Biochemist: The target is a DUF302 domain-containing protein from Actinomycetes.

Target sequence: MAPAPAVSAHLDTTFAEAVTRTVEALRQQGFGVLTEVDMQATLREKAGEHIEDYLILGVCHPALAARALAADRQAGLLLPCHVVIRADDTGVLVEAADPEVLAHALYQPDLDPVAAETHRLLVAALTDLRHPTTAAS

Starting minibinder sequence: MSQLEMWRENYDLAEEEFEKRVKKHPDDKEAKELLAELKRLMKEALEGLEKGDLDRFDDANMRIFRAIMDFYESRKNQ

Here is the predicted structure of the unmutated complex.
């Protein structure tokens, strides 16, 4: 069976609400936001191009990043994990690159366990986005 | 498990990776320095998270990531 190329969730919310919920869902799975690129603003300002609301987040799970770099220094090509949040015709699409697909491209089996764990946590975060949970336990 | 407890556990696991290195290579002064810096930053991040100061939390996490990356980059050039 072919692995899924990306983990995704589609939200019927405002863009700002989708960003807030995405960041919170990722934090609940141990991912902190390290970088943000507002691609809509960047393309407008630097190239005069107009696209939809489009935000790229770089997110990092510290323990998994430490394990990845210890296993293979080339893992830095995959860090931080990228999550794209963009508007579409019906709401907001949230997509995370599948770390197992990316690790396979490096032909480094030592990354397989950390990529699988990272993938599992990204799936958990985006599943929570699709099915918002009651907050406090 | 609370969010704070989950992040504490994540940081403990990250520390463990560098503790293994320090134990295996006791003369690696850069690894010891990194471990000390990570402990300081992780404490700062947890204090930020506990107090709801998410800017402080995010900044500390960025500095943690940068410290780890700088450690491996410096070794590539040595």
């Amino acid at each position: 069976m072919a692995p899924a190329p990306a983990v995704s969730a589609h939200l019927d919310t405002t863009f700002a609400e989708a960003v807030t919920r995405t960041v919170e869902a990722l934090r609940q799975q141990g991912f902190g936001v390290l970088t943000e690129v507002d691609m809509q603003a960047t393309l407008r300002e630097k190239a005069g191009e107009h696209i939809e609301d489009y935000l790229i987040l770089g997110v990092c799970h510290p323990a998994l990043a430490a394990r990845a770099l210890a296993a293979d220094r080339q893992a830095g090509l995959l860090l931080p994990c990228h999550v794209v949040i963009r508007a579409d015709d019906t709401g907001v699409l949230v997509e995370a690159a599948d770390p197992e697909v990316l690790a396979h491209a490096l032909y480094q089996p030592d990354l397989d366990p950390v990529a699988a764990e990272t993938h599992r946590l990204l799936v958990a975060a985006l599943t929570d986005l699709r099915h918002p949970t009651t907050a406090a336990s | 498990m609370s969010q704070l407890e989950m992040w504490r556990e994540n940081y403990d696991l990250a520390e463990e990776e560098f503790e293994k290195r320090v134990k295996k290579h006791p003369d690696d002064k850069e690894a010891k320095e990194l471990l000390a810096e990570l402990k300081r930053l992780m404490k700062e991040a947890l204090e930020g998270l506990e107090k709801g100061d998410l800017d402080r939390f995010d900044d500390a996490n960025m500095r943690i990531f940068r410290a780890i990356m700088d450690f491996y980059e410096s070794r590539k050039n040595q």

Structural biologist: Every structure here, and every gain, loss or lack of change, is computed rather than measured.

Biochemist: What happens when the binder takes Gln3Val in helix 1 and Tyr72Phe in helix 3?

Structural biologist: Predicted binding is reduced. Originally, Gln3 rests against target Arg27, and Tyr72 against target Leu69 and Arg73. The candidate cannot be placed reliably, and this pair alone doesn't show which replacement matters. The starting design remains the baseline.

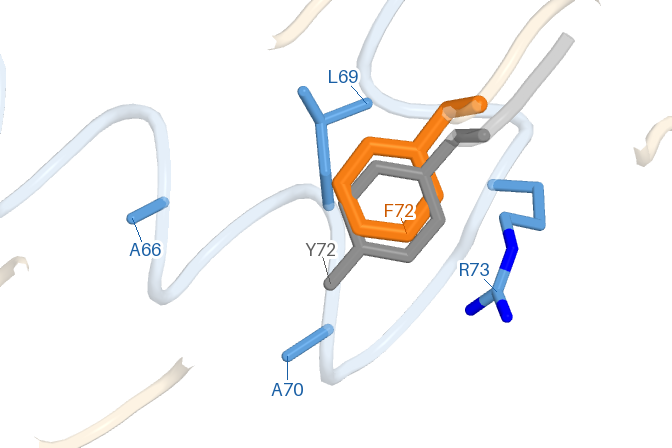
Tyr72Phe is shown with the old side chain gray, the new one orange, and target Ala66, Leu69, Ala70 and Arg73 blue. Each close-up shows one of several predicted models, with close polar atoms joined by dashes; the text counts only contacts that most of the models share.

Biochemist: What about Asn61His, in helix 3?

Structural biologist: The modelled interface deteriorates. Asn61 only grazes target Leu34 and Pro62. Histidine is larger, but without a dependable model of this complex, the contacts can't explain the loss.

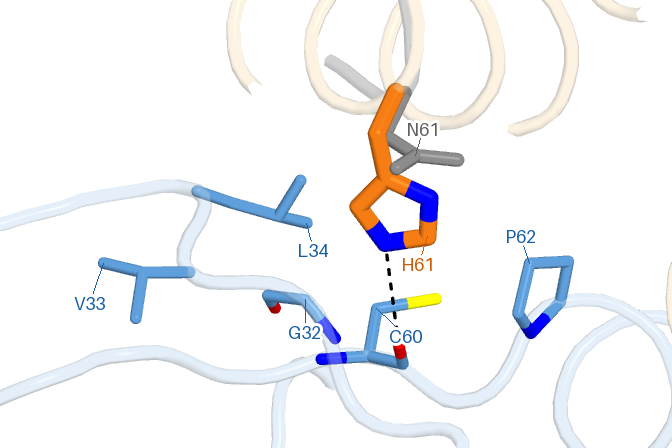
Asn61His is shown beside target Gly32, Leu34, Cys60 and Pro62.

Biochemist: And Tyr72Phe by itself?

Structural biologist: Predicted binding is essentially unchanged, so tyrosine stays. Phenylalanine still meets target Leu69 and Arg73, although binder Trp7 loses touch with target Gly32. The hydroxyl seems dispensable, which points toward Gln3Val as the trouble in the earlier pair.

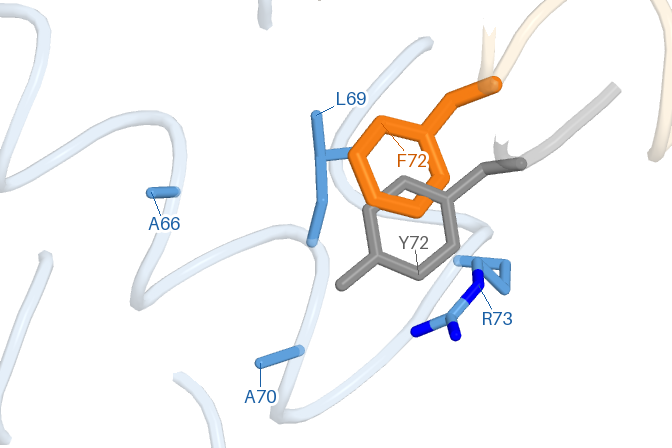
Tyr72Phe appears near target Leu69, Ala70 and Arg73.

Biochemist: How do Gln3Trp and Glu17Trp fare, both in helix 1?

Structural biologist: The modelled interface deteriorates sharply, leaving no trustworthy arrangement. In the baseline, Gln3 meets target Arg27, and Glu17 lies against target Ala66 and Arg67. Bulky rings may fit these sites poorly, and a negative charge near arginine is lost, but the effects can't be separated.

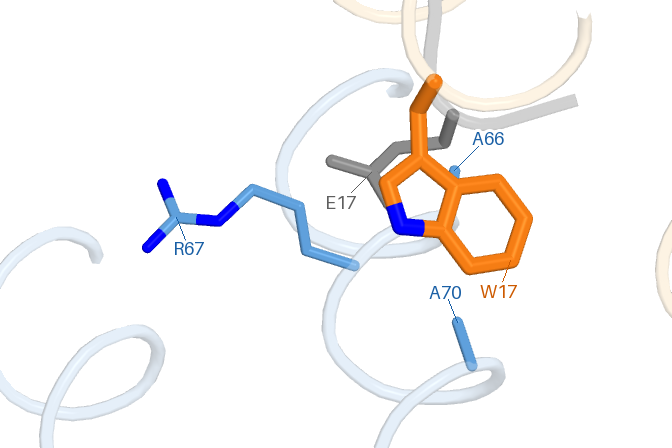
Glu17Trp is overlaid on the earlier design's pose beside target Ala66, Arg67 and Ala70.

Biochemist: What comes of Met6Thr with Leu54Pro?

Structural biologist: Predicted binding is greatly reduced. Met6, in helix 1, normally lies along target Gln28, Gln29 and Gly30, while Leu54, in helix 3, touches target Arg27. The candidate has no convincing placement. Threonine's shorter reach and proline's tendency to break helices could each contribute.

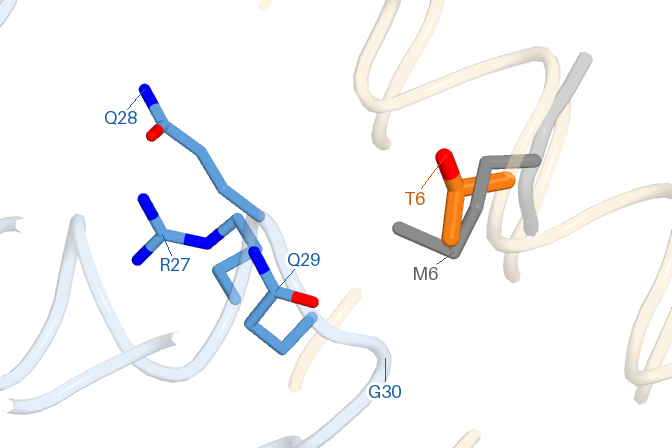
Met6Thr is overlaid on the earlier design's pose beside target Arg27 through Gly30.

Biochemist: What does Trp7Glu do in helix 1?

Structural biologist: It makes the modelled interface deteriorate severely. Trp7 hydrogen-bonds to the backbone of target Arg27 and spreads across that residue, Gly30, Phe31, Gly32 and Pro62. Glycines leave the backbone accessible to a broad, flat ring. Charged glutamate probably cannot cover that surface, and no reliable complex emerges.

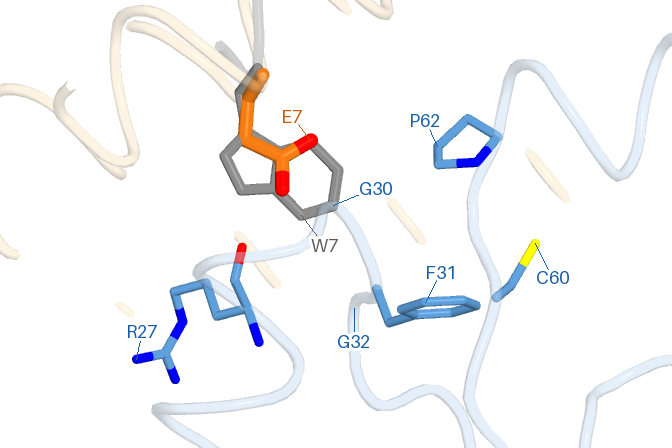
Trp7Glu is overlaid on the earlier design's pose near target Arg27, Gly30, Phe31, Gly32 and Pro62.

Biochemist: And Phe65Met, in helix 3?

Structural biologist: Predicted binding is greatly improved, and this candidate becomes the baseline. Phenylalanine touches target Leu34, Cys60, Leu79 and Pro80; methionine keeps Leu34 and Cys60 and trades the others for Pro62. Binder Asn10 shifts its packing from target His61 to Pro62 and gains hydrogen bonds to the backbone of target Gly30 and Ala63. Meanwhile, binder Trp7 and Ala14 lose contact with target Gly32 and Ala63, respectively. A flexible hydrophobic chain may let the helices settle more favorably than the rigid ring does.

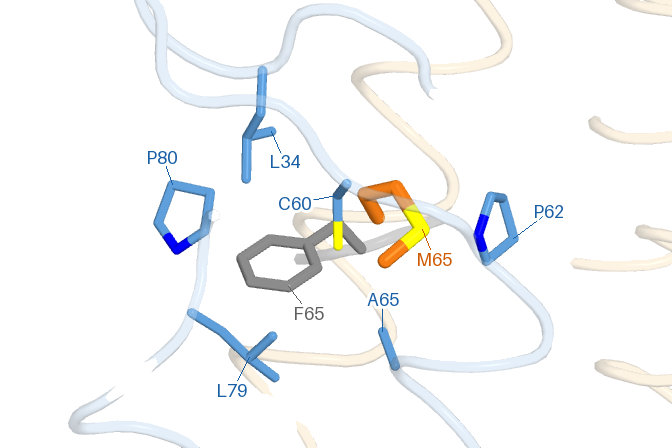
Phe65Met is shown among target Leu34, Cys60, Pro62, Leu79 and Pro80.

Biochemist: What about Arg66Met, next door?

Structural biologist: The modelled interface deteriorates markedly. Both side chains touch target Leu34, but only arginine donates a hydrogen bond to its backbone. Binder Asn10 also loses its new backbone bonds and slips from target Pro62 back to His61. Arginine's bond may help hold the whole binder in register.

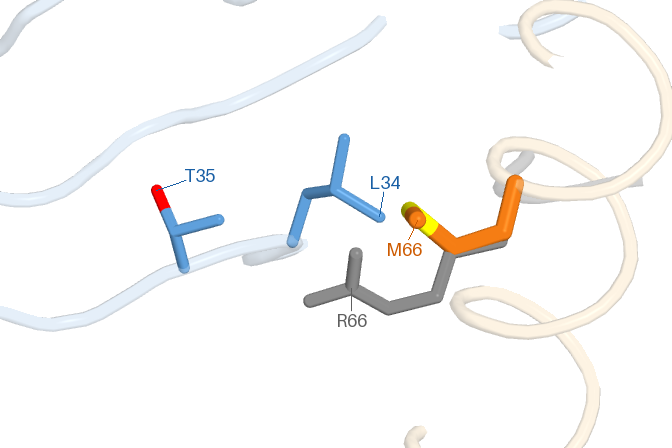
Arg66Met appears beside target Leu34 and Thr35.

Biochemist: How does Met65Leu with Arg66Tyr compare?

Structural biologist: Predicted binding is much reduced, and the binder's position becomes uncertain. Branched leucine may not reproduce methionine's fit against target Leu34, Cys60 and Pro62, and tyrosine may miss arginine's backbone bond to target Leu34. Either replacement could be responsible.

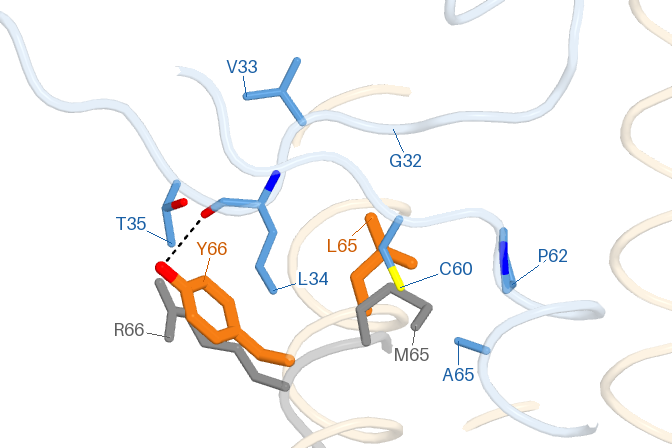
Met65Leu and Arg66Tyr are shown near target Leu34, Thr35, Cys60 and Pro62.

Biochemist: And Leu54Ile with Tyr72Gly?

Structural biologist: Here the modelled interface deteriorates. Ile54 lacks leucine's contact with target Arg27, and Gly72 scarcely reaches target Leu69 and Arg73. Binder Ile68 picks up target Ala65, but Met65 loses target Pro62. Lost packing and glycine's loosening of a helix are plausible causes, though neither replacement is isolated.

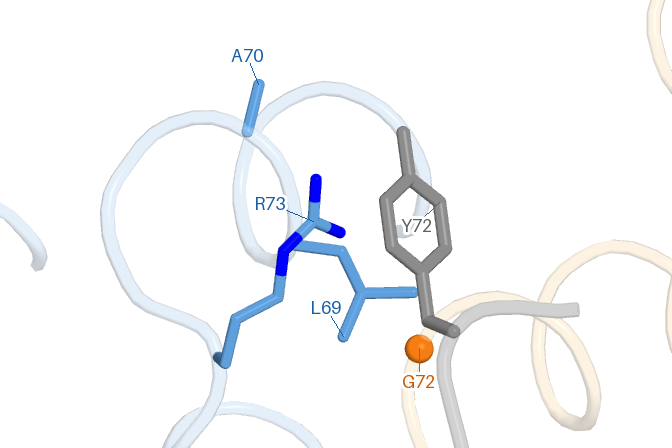
Tyr72Gly is shown opposite target Leu69, Ala70 and Arg73.

Biochemist: What follows from Met69Ala, in helix 3?

Structural biologist: Predicted binding is strongly reduced. In the baseline, Met69 reaches target Leu79, whereas alanine makes no consistent contact. This hydrophobic spot seems to need a side chain long enough to span the gap.

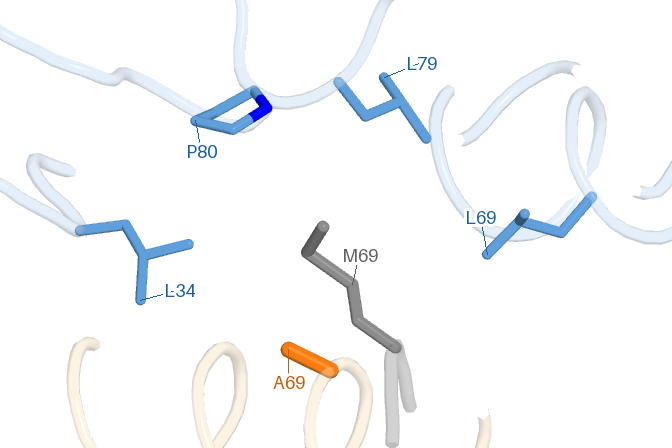
Met69Ala appears with target Leu34, Leu69, Leu79 and Pro80.

Biochemist: What about Trp7Tyr together with Arg66Tyr?

Structural biologist: The modelled interface deteriorates greatly, with no credible bound position. Trp7 and Arg66 normally bond to the target backbone at Arg27 and Leu34, respectively. Tyrosine can donate a hydrogen bond too, but its different geometry may not suit these sites. The loss can't be assigned to either replacement.

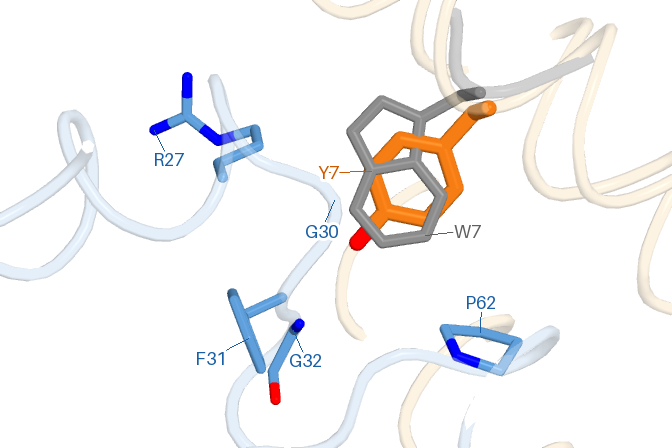
Trp7Tyr is overlaid on the earlier design's pose near target Arg27, Gly30, Phe31, Gly32 and Pro62.

Biochemist: And Leu13Glu, in helix 1, with Asn61His?

Structural biologist: Predicted binding is improved, and both replacements join Met65 in the baseline. Where Asn61 only brushes target Gly32 and Pro62, binder His61 sits against both and hydrogen-bonds to the backbone of target Gly32 and Cys60. Glu13 touches target Ala63 just as leucine does, while binder Arg66 loses its packing against target Leu34. Histidine can both donate and accept hydrogen bonds, so its bridging is an attractive explanation. Yet Asn61His alone reduces predicted binding in the starting design, so any benefit may depend on Met65, Glu13 or both.

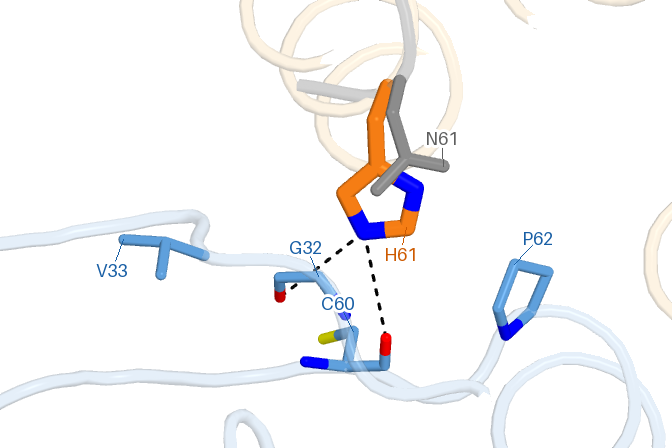
Asn61His is shown beside target Gly32, Val33, Cys60 and Pro62.

Biochemist: What does Gln3Val do alone on this baseline?

Structural biologist: Predicted binding is sharply reduced. Glutamine's contact with target Arg27 gives way to a glancing touch on Gln28. Binder Asn10 also loses its hydrogen bonds to target Gly30, His61 and Ala63. Short, beta-branched valine may change how helix 1 sits, consistent with the earlier pair containing it.

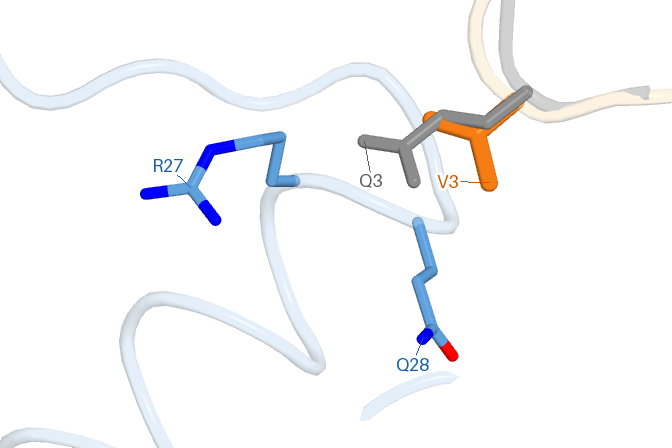
Gln3Val appears beside target Arg27 and Gln28.

Biochemist: How about Ala14Leu, farther along helix 1?

Structural biologist: The modelled interface deteriorates substantially. Alanine touches target Pro62; leucine adds Ala63, and binder Tyr72 gains target Ala70. However, binder Asn10 loses its packing against target Pro62 and its backbone bonds to Gly30 and Ala63. The added bulk may wedge the helix away, costing more than the new contacts provide.

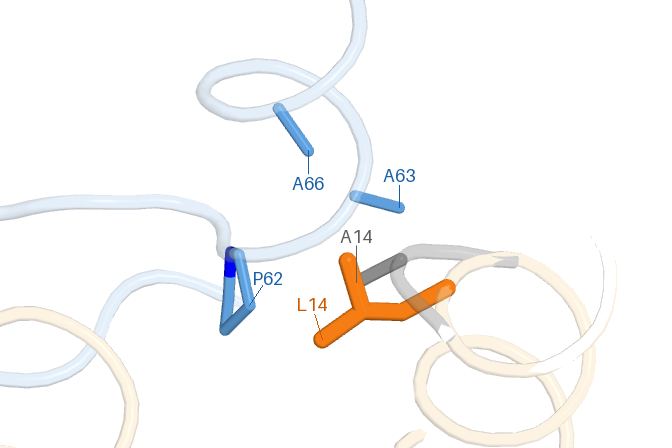
Ala14Leu is shown near target Pro62, Ala63 and Ala66.

Biochemist: And Phe71Tyr, in helix 3?

Structural biologist: Predicted binding is about unchanged, and the baseline keeps phenylalanine. Neither ring makes lasting contact with the target, so the added hydroxyl presumably has little to influence.

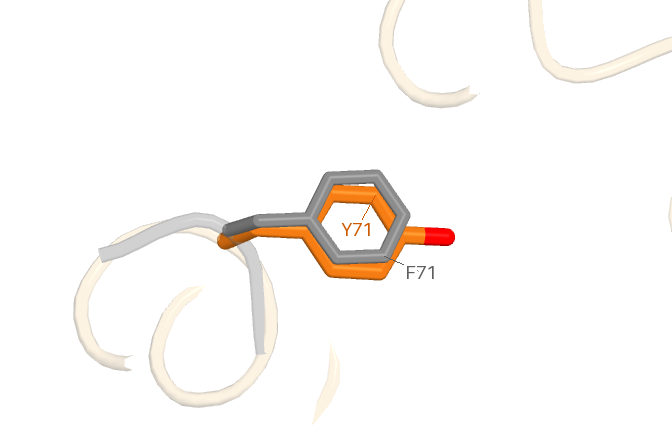
Phe71Tyr is shown with no target residue close enough to draw.

Biochemist: What happens with Met6Val and Trp7His?

Structural biologist: The modelled interface deteriorates severely, and the candidate finds no well-defined position. Together, Met6 and Trp7 cover the target from Arg27 through Gly32, plus Pro62. Both replacements are smaller and probably cover less, though their separate effects are unknown.

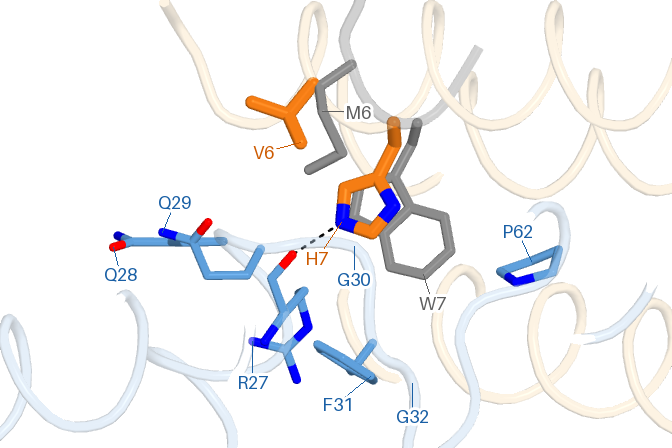
Met6Val and Trp7His appear with target Arg27 through Gly32 and Pro62.

Biochemist: What about Ala14Val with Tyr72Phe?

Structural biologist: Predicted binding is reduced. Val14 keeps target Pro62 and adds Ala63, Phe72 keeps target Leu69 and Arg73 and adds Ala70, and binder Gln3 gains a hydrogen bond to target Arg27. Those contacts don't explain the decline. Valine is the likelier cause, since Tyr72Phe is neutral in the starting design and leucine at position 14 is also unfavorable, but that remains an inference.

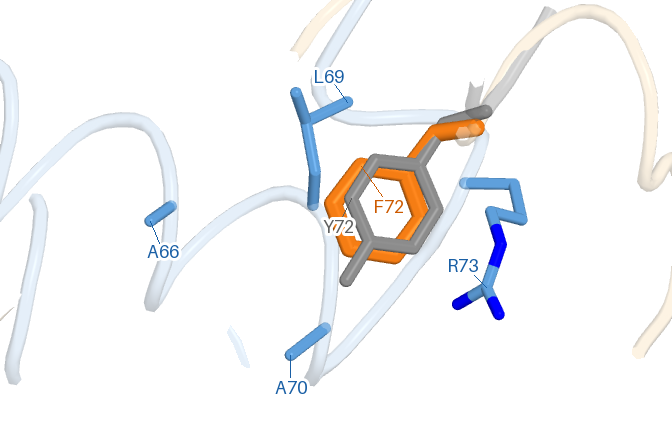
Tyr72Phe is shown beside target Ala66, Leu69, Ala70 and Arg73.

Biochemist: Which design is best overall?

Structural biologist: The one carrying Leu13Glu, Asn61His and Phe65Met. Its predicted binding is greatly improved over the start, and its interface is modelled with confidence.

Final sequence: MSQLEMWRENYDEAEEEFEKRVKKHPDDKEAKELLAELKRLMKEALEGLEKGDLDRFDDAHMRIMRAIMDFYESRKNQ

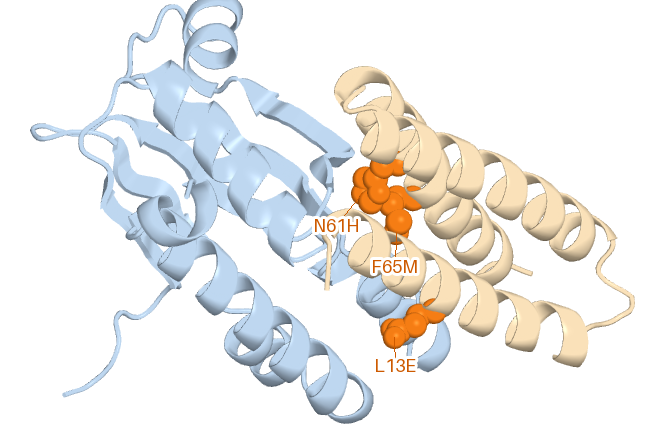
The whole final complex shows the target in pale blue and the binder in pale orange, with the Leu13Glu, Asn61His and Phe65Met side chains as orange spheres.

Biochemist: So what does this target want from a binder?

Structural biologist: The predictions favor hydrogen bonds to its accessible backbone, surrounded by well-fitted packing. On binder helix 1, that means Gln3 against target Arg27, long Met6 and broad Trp7 over the stretch around target Gly30, and small Ala14 beside target Pro62. Binder Asn10 appears central: its bonds to the backbone of target Gly30 and Ala63 arrive with the large gain and vanish in several large losses.

On helix 3, they favor flexible, hydrophobic Met65 and Met69 over the patch formed by target Leu34, Cys60 and Leu79, with Arg66 as a hydrogen-bond donor. Binder His61, bridging target Gly32 and Cys60, is favored in the company of Met65 and Glu13. Position 72 accepts either tyrosine or phenylalanine in the starting design, as position 71 does in the final one.

The predictions argue against shortening Met69, putting valine at position 3, enlarging Ala14, or giving up Trp7 or Arg66. Proline and glycine in helix 3 also look risky, though each appears only in a paired replacement. Extra contact alone isn't favored, especially when it comes at the expense of the backbone hydrogen bonds.